The surface this binder covers is a pair of helical stretches, rich in leucine and alanine and bordered by charged and aromatic side chains. It belongs to an archaeal RNA 3'-terminal phosphate cyclase domain-containing protein, and the sequence here may be just one domain of it.

Target sequence: MIELDGSYKEGGGQILRTALALSTLMNEPFEISDIRKNRPQPGLKNQHLFCVRALEKLCSAKIENAFLGSDNLRYFPGKICEYCGWF

Starting minibinder, 68 residues: MEELLEELEEISEENKEPVKKIAKKHGKMSRESQREAFKEFKKLYPGDKLKQLVGFIDWAALIGGDDD

A model of the two together, with the target as the first chain:
């Protein structure tokens, strides 16, 4: 499993959104830690939850620790080709 | 990693106006809105699965609210 540091650079949400896109495209699970550690409100915010929930519906992805304020997330992309006939 | 982050940031910047337009048409986190939004990105970037996914994720982030 690929492991990512969520505090990379400014510690914003961009590394998470990038990882979600690449993981889904390449079918490669990842774990990210220290999500937004250095931000005024660390951890997951609603925008991040909406991203993972959208992917859950699009690709049947499995997500662990997806709750507000979580500093750690595991993402398991689904078998999107079969489910998402339109993908 | 740093090069991939920069590349995807460029895609997200390019997507800002299309994402806003699609969010006006499909601005709910419902199963139907998600399907329709993704169809819009497929039309914008035919054959480009990376841009389609990045646009879709940016759309979901915009629907989720906070700009952080």
């Amino acid at each position: 499993m690929i492991e990512l540091d969520g505090s990379y650079k400014e510690g914003g949400g961009q590394i998470l959104r990038t990882a979600l896109a690449l993981s889904t495209l390449m079918n490669e699970p990842f774990e990210i830690s220290d999500i937004r550690k250095n931000r005024p409100q660390p951890g997951l915010k609603n925008q991040h939850l909406f991203c993972v929930r959208a992917l859950e519906k699009l690709c049947s992805a499995k997500i662990e620790n997806a709750f507000l304020g979580s500093d750690n997330l595991r993402y398991f992309p689904g078998k999107i080709c079969e489910y998402c006939g339109w993908f | 990693m740093e090069e991939l982050l920069e590349e995807l940031e460029e895609i997200s910047e390019e997507n800002k106006e299309p994402v806003k337009k699609i969010a006006k048409k499909h601005g709910k986190m419902s199963r139907e809105s998600q399907r329709e939004a993704f169809k819009e990105f497929k039309k914008l970037y035919p054959g480009d699965k990376l841009k389609q996914l990045v646009g879709f994720i940016d759309w979901a982030a915009l629907i989720g609210g906070d700009d952080d």

The binder's third helix lies across target Ala21, Leu25 and Cys51. Its first helix meets target Tyr8 and Thr18, its second reaches target Lys57, Leu58 and Trp86, and its acidic tail pairs with target Arg36. Every structure and binding verdict here comes from computation, with no experimental measurement behind it. Each candidate is built on the running best and compared with it.

### Candidate 1

Lys42→Met with Asp58→Glu ranks about the same as the start, so neither is kept. Met42 gains contact with target Cys84 and Trp86, where the lysine had no steady partner. Glu58 preserves the aspartate's salt bridge to target Arg17, suggesting that either acid can reach it.

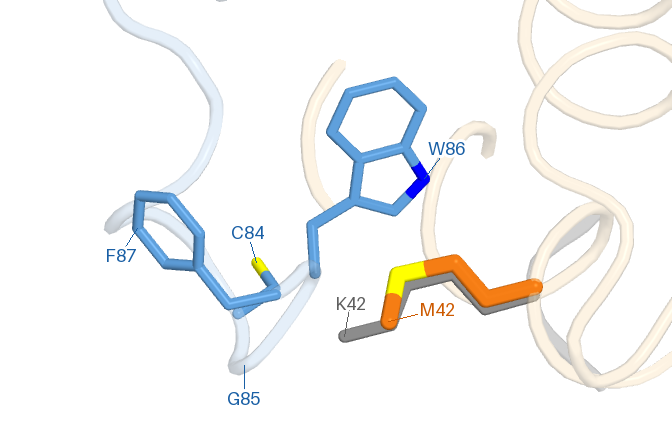
Lys42→Met beside target Cys84 and Trp86, with the old side chain gray, the new one orange and target residues blue. In every panel, a dashed line is a polar contact in that particular model; only those that persist from model to model count as bonds in the text.

### Candidate 2

For Gln34→Val alone, the predicted effect is positive, and this becomes the running best. Glutamine rested against target Lys57, while valine also reaches target Ala54 and Leu58. A compact nonpolar side chain probably suits this patch, where even the lysine offers a hydrocarbon stem to lean on.

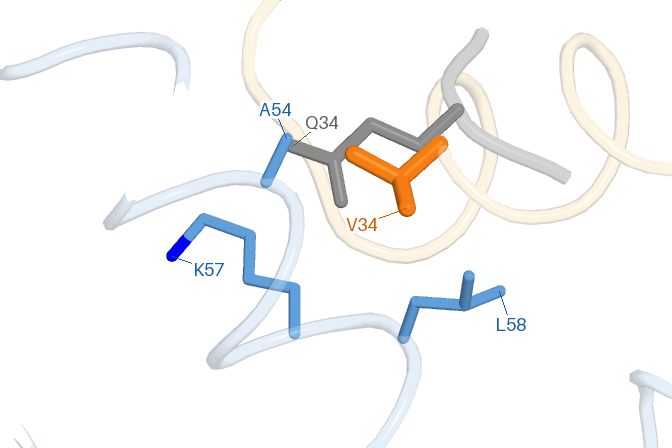
Gln34→Val with target Ala54, Lys57 and Leu58.

### Candidate 3

Ile57→Leu and Asp68→Asn leave the ranking essentially unchanged and are dropped. Leu57 retains target Leu20, Ala21, Cys51 and Leu55 but loses Arg17. Neutral Asn68 gives up salt bridges to target Arg36 and Arg39. Those bridges may be worth little, as is common when water competes for the charges.

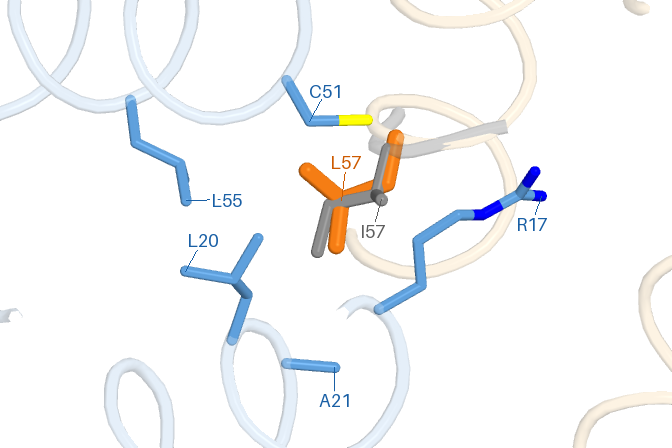
Ile57→Leu among target Arg17, Leu20, Ala21, Cys51 and Leu55.

### Candidate 4

Glu2→Ser, Phe38→Trp and Asp66→Tyr have a neutral predicted effect, and the running best stands. Ser2 loses a hydrogen bond to target Tyr8, and Tyr66 loses the backbone bond to target Gln47. Trp38 still covers target Leu58 and Trp86. A new backbone hydrogen bond from binder Gly64 to target Asn46 may offset the losses.

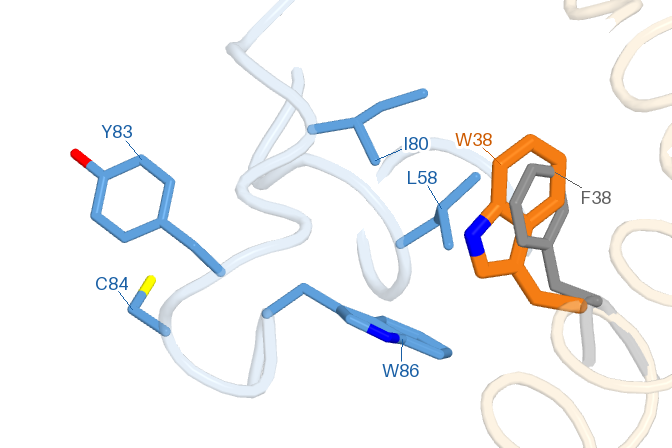
Phe38→Trp near target Leu58, Cys84 and Trp86.

### Candidate 5

With Leu8→Gln, Val34→Glu, Asp58→Tyr and Asp67→Gln, the design ranks far worse and is discarded. The binder cannot be placed reliably, so only the old contacts offer clues. Polar groups replace nonpolar ones facing target Thr18, Ala54 and Leu58, and the acid paired with target Arg17 disappears. Burying a charge at binder position 34 could be costly, but no change is isolated.

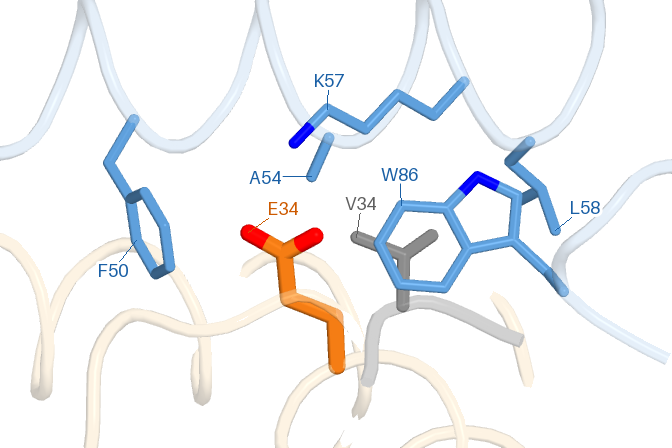
Val34→Glu with target Ala54, Lys57 and Leu58.

### Candidate 6

Val19→Met, Phe38→Trp, Leu53→Ile and Asp66→Tyr rank level with the running best and are not adopted. Trp38 adds a hydrogen bond to the backbone of target Cys84, and Tyr66 trades its bond to target Gln47 for one to Arg17. Ile53 lets go of target Leu25, while binder position 19 stays off the interface. New hydrogen bonds evidently do not guarantee a predicted gain.

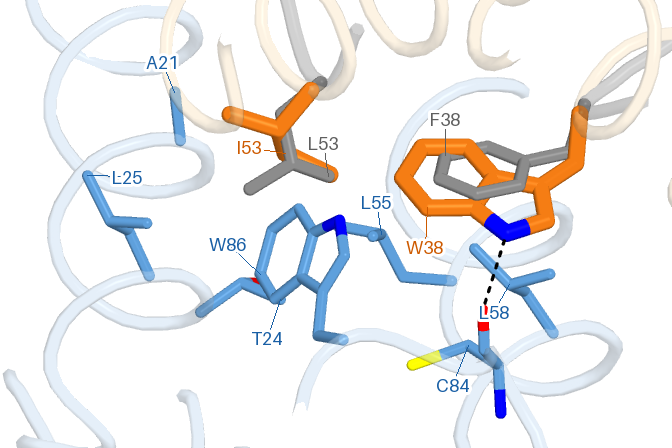
Leu53→Ile and Phe38→Trp with target Ala21, Leu25, Cys84 and Trp86.

### Candidate 7

Arg31→Gln, Phe38→Trp and Lys42→Arg make no real difference, so none carries forward. Gln31 keeps the hydrogen bond to the backbone of target Lys57, and Trp38 touches the same residues as phenylalanine did. Arg42 only grazes target Cys84, to which the lysine was hydrogen-bonded. Once again, the larger ring at binder position 38 shows no evident advantage.

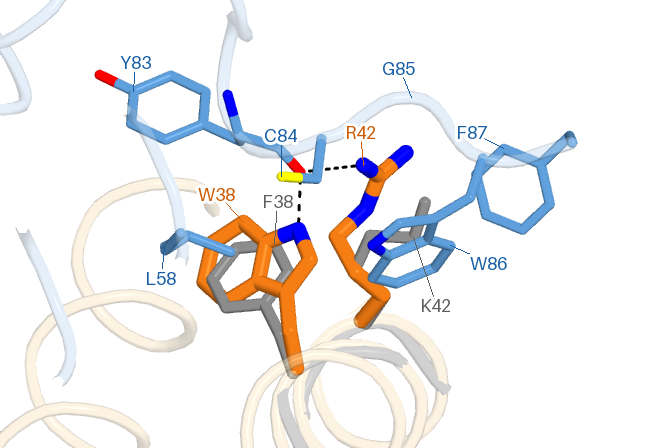
Phe38→Trp and Lys42→Arg beside target Leu58, Cys84, Gly85 and Trp86.

### Candidate 8

Glu9→Ala, Lys42→Arg, Leu53→Ile and Asp66→Tyr together rank better, and all four join the running best. Ala9 sheds a marginal contact with target Gln14, and Arg42 retains the bond to the backbone of target Cys84. Ile53 holds target Ala21, Thr24 and Trp86 but releases Leu25. Tyr66 exchanges a backbone bond for packing against target Arg17 and Gln47, while binder Gly64 and Asp68 gain hydrogen bonds to target Asn46 and Gly13.

A better-seated tail may contribute. Only Ala9 is untried in earlier candidates, but the combination is also new, so alanine cannot take the credit.

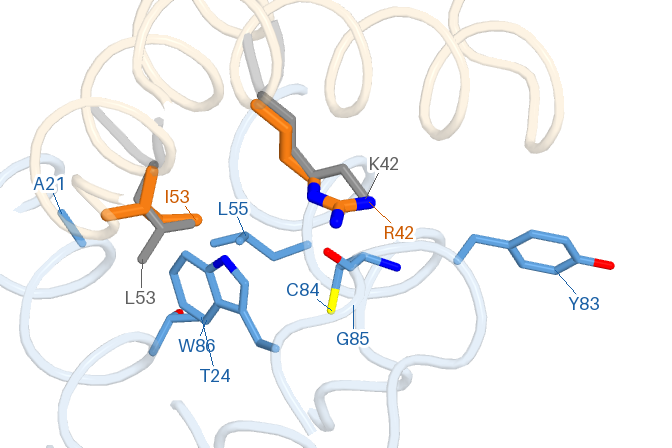
Leu53→Ile and Lys42→Arg with target Ala21, Thr24, Cys84 and Trp86.

### Candidate 9

The predicted effect of Met29→Gln with Phe38→Val is negative, and both are rejected. Gln29 keeps methionine's neighbours and adds hydrogen bonds to target Phe50, Ala54 and Lys57. The smaller Val38 loses target Cys84, and binder Val34 slips off target Ala54. Stripping water from an amide may cost more than its bonds return, or valine may leave too much empty space.

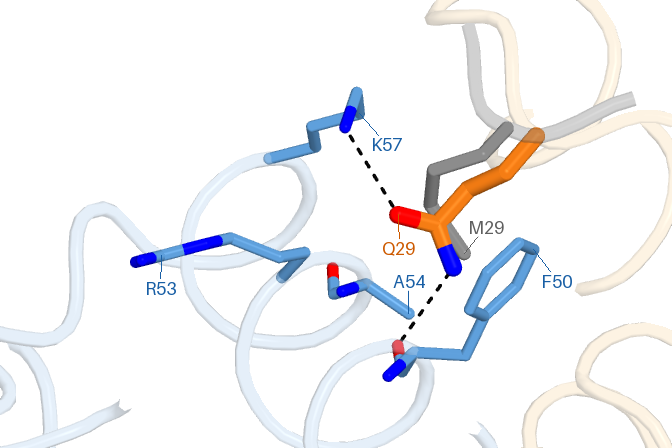
Met29→Gln against target Phe50, Arg53, Ala54 and Lys57.

### Candidate 10

Ile63→Tyr plus Asp67→Glu ranks worse and is set aside. Tyr63 meets target Phe50 as isoleucine did. Asp67 had a salt bridge to target Lys45 and a backbone hydrogen bond to target Gln47, but Glu67 finds no lasting partner, and binder Gly64 and Tyr66 also lose contacts. Since the charge is unchanged, side-chain length may matter here, although the tyrosine could also displace the tail.

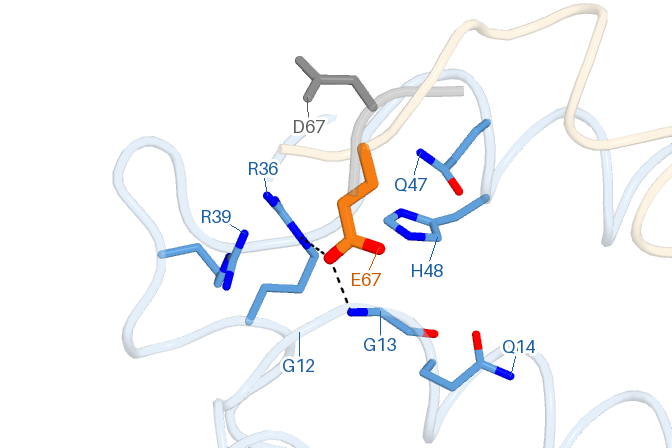
Asp67→Glu near target Gly13, Arg36, Arg39 and Gln47.

### Candidate 11

Combining Leu5→Met, Ser30→Asp, Lys49→Leu and Gly64→Tyr has a negative predicted effect, so the running best stays. Met5 adds target Gln14 to leucine's contacts, Asp30 remains peripheral, and Leu49 swaps target Trp86 for Tyr83. Tyr64 leans on target Asn46 and Phe50 but loses glycine's backbone bond to Asn46. Glycine permits backbone shapes useful at a helix end, so its loss is one plausible cause.

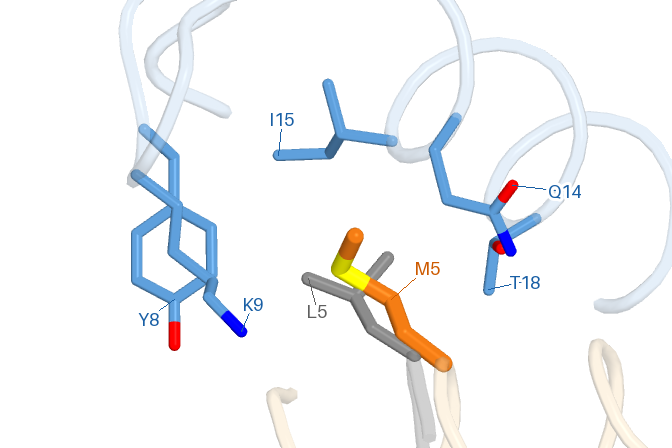
Leu5→Met among target Tyr8, Gln14, Ile15 and Thr18.

### Candidate 12

The reversal Ile53→Leu ranks about the same, and isoleucine remains. Leucine touches target Leu25 in place of Ala21, keeping Thr24 and Trp86. The two isomers appear interchangeable here, which suggests that the gain in candidate 8 comes from its other changes.

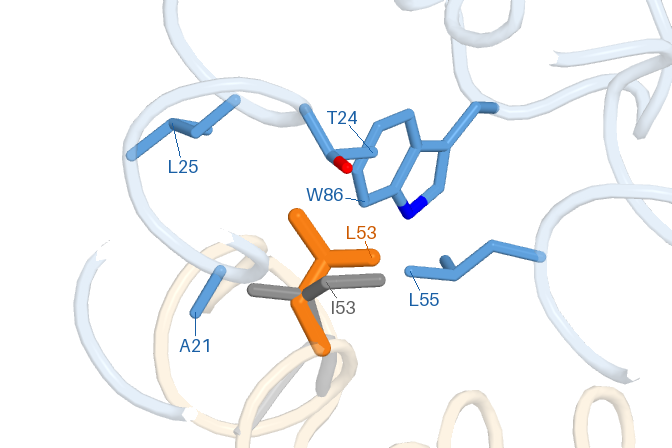
Ile53→Leu with target Ala21, Thr24, Leu25 and Trp86.

### Candidate 13

Leu5→Glu, Arg31→Asp, Lys49→Ile and Ala60→Leu have a strongly negative predicted effect and are all dropped. No trustworthy bound arrangement emerges. Judging from the old contacts, Glu5 would bring charge against target Tyr8, Ile15 and Thr18, and Leu60 might crowd target Cys51. The other changes replace partners of target Lys57, Leu25 and Trp86, so the blame cannot be assigned.

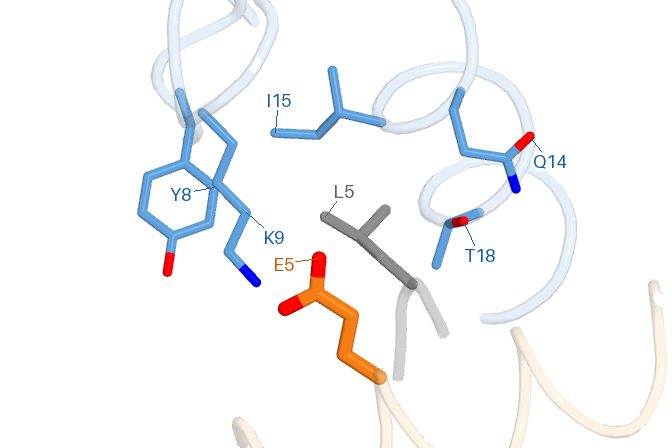
Leu5→Glu beside target Tyr8, Ile15 and Thr18.

### Candidate 14

Val34→Tyr and Asp67→Thr rank worse, and neither is retained. Tyr34 loses target Leu58, and nearby binder Met29 loses target Arg53 and Lys57, as though the ring is too bulky. Thr67 merely brushes the target, giving up aspartate's links to target Lys45 and Gln47. Either change could explain the decline.

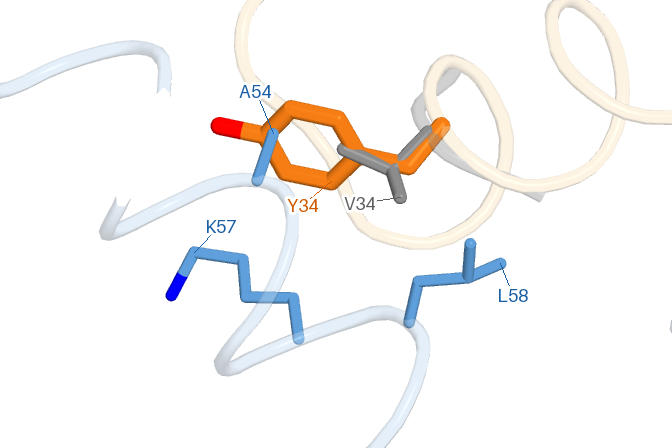
Val34→Tyr with target Ala54, Lys57 and Leu58.

### Candidate 15

For Leu5→Tyr, Leu8→Tyr and Met29→Tyr, the predicted effect is negative, leaving the running best in place. Binder Tyr5 gains hydrogen bonds to target Glu10 and Gln14 but leaves Thr18. Binder Tyr8 extends to target Arg17 and Ala21, and Tyr29 bonds to the backbone of target Ala54. These added contacts do not explain the result; perhaps the rings disturb the binder's seating, since its Gly64 loses the bond to target Asn46.

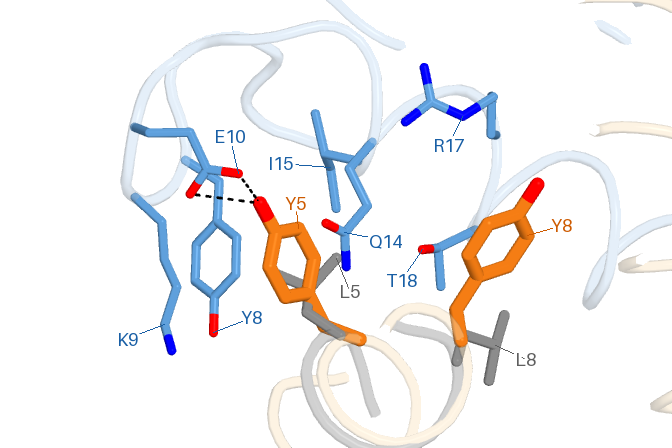
Leu5→Tyr and Leu8→Tyr near target Tyr8, Glu10, Gln14, Arg17 and Thr18.

### Candidate 16

With Lys21→Glu, Phe38→Met and Ile63→Leu, the design ranks better and becomes the running best. Binder position 21 has no steady target contact either way, Met38 keeps target Leu58 and Trp86 without Cys84, and Leu63 stays on target Phe50. The tail gains hydrogen bonds to target Gln47 and Arg36, while binder Asp58 loses its salt bridge. The reshaped nonpolar side chains may fit more comfortably, but the contacts give no clear cause.

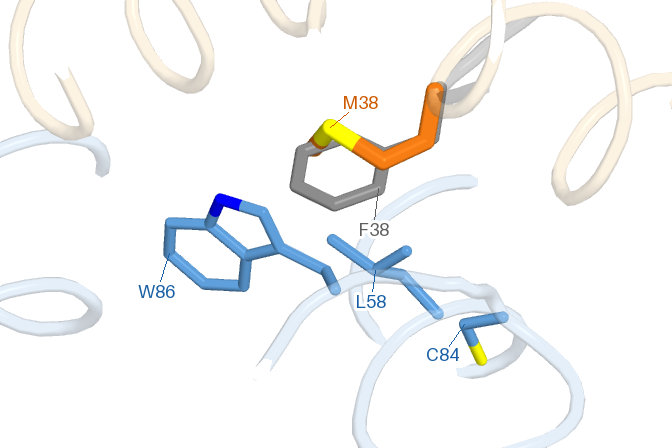
Phe38→Met beside target Leu58, Cys84 and Trp86.

### Candidate 17

Ala9→Met, Leu50→Tyr and Ile57→Val rank worse and are left behind. Met9 spreads over target Gln14, Ile15 and Thr18, while binder Leu5 loses target Tyr8 and Ile15, suggesting competition for space. Tyr50 adds target Leu22 to its Leu25 contact. The shorter Val57 no longer reaches target Leu20, which may loosen the centre of the interface.

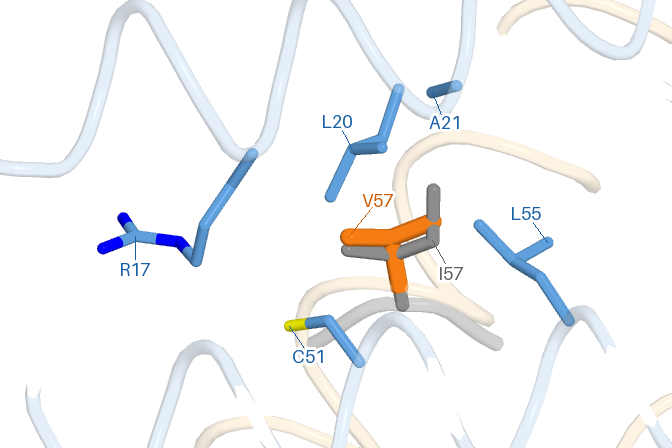
Ile57→Val among target Leu20, Ala21, Cys51 and Leu55.

### Candidate 18

Glu2→Ser and Leu62→Tyr have a positive predicted effect, and both are kept. Ser2 replaces a salt bridge to target Lys9 with a hydrogen bond, and neither residue at binder position 62 steadily touches the target. The contacts leave this gain unexplained. Ser2 also appears in the neutral candidate 4, so it may depend on context, or Tyr62 may act through the binder's own fold.

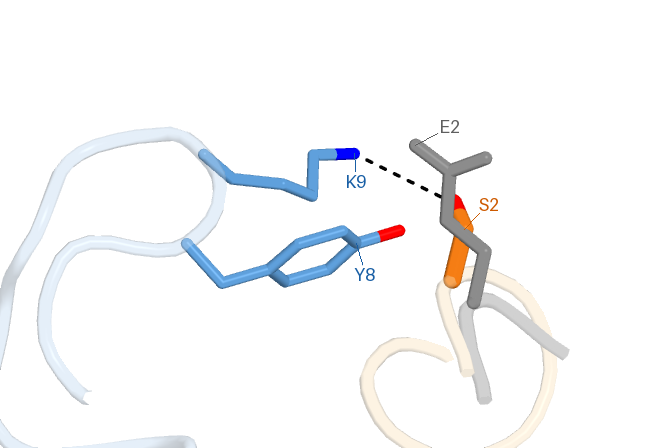
Glu2→Ser next to target Tyr8 and Lys9.

### The overall best and what the target favors

Candidate 18 is the overall best, ranking far better than the start with a confidently predicted interface. It carries Glu2→Ser, Glu9→Ala, Lys21→Glu, Gln34→Val, Phe38→Met, Lys42→Arg, Leu53→Ile, Leu62→Tyr, Ile63→Leu and Asp66→Tyr.

Final sequence: MSELLEELAEISEENKEPVKEIAKKHGKMSRESVREAMKEFRKLYPGDKLKQIVGFIDWAAYLGGYDD

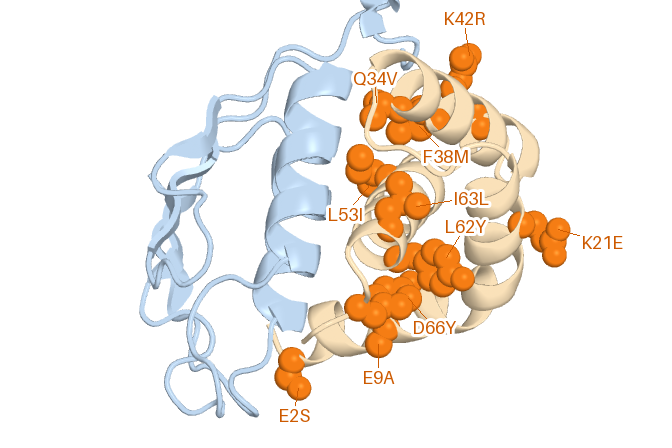
The final complex, with the target pale blue, the binder pale orange and side chains that differ from the start as orange spheres.

The predictions favor a nonpolar core of well-matched sizes. On the binder's third helix, Ile or Leu at 53, Phe56, Ile or Leu at 57 and a small Ala60 cover the target around Ala21, Cys51 and Leu55, with binder Leu63 on target Phe50. Compact Val34, facing target Ala54 and Leu58, is the only change shown to help by itself. The best design flanks it with Met29 and Met38, and keeps binder Leu5 and Leu8 against target Thr18.

At the polar rim, the predictions favor keeping binder Gly64 and the short, acidic Asp67 beside target Lys45, Asn46 and Gln47. Binder position 58 accepts either acid, and position 42 tolerates Lys, Met or Arg.

What to avoid is less certain, because it rests on combined changes. On the binder, the predictions disfavor charge at 5 or 34, glutamine at 8 or 29, tyrosine at 5, 8, 29, 34, 63 or 64, extra bulk at 60, shrinking 38 or 57 to valine, and replacing Asp67.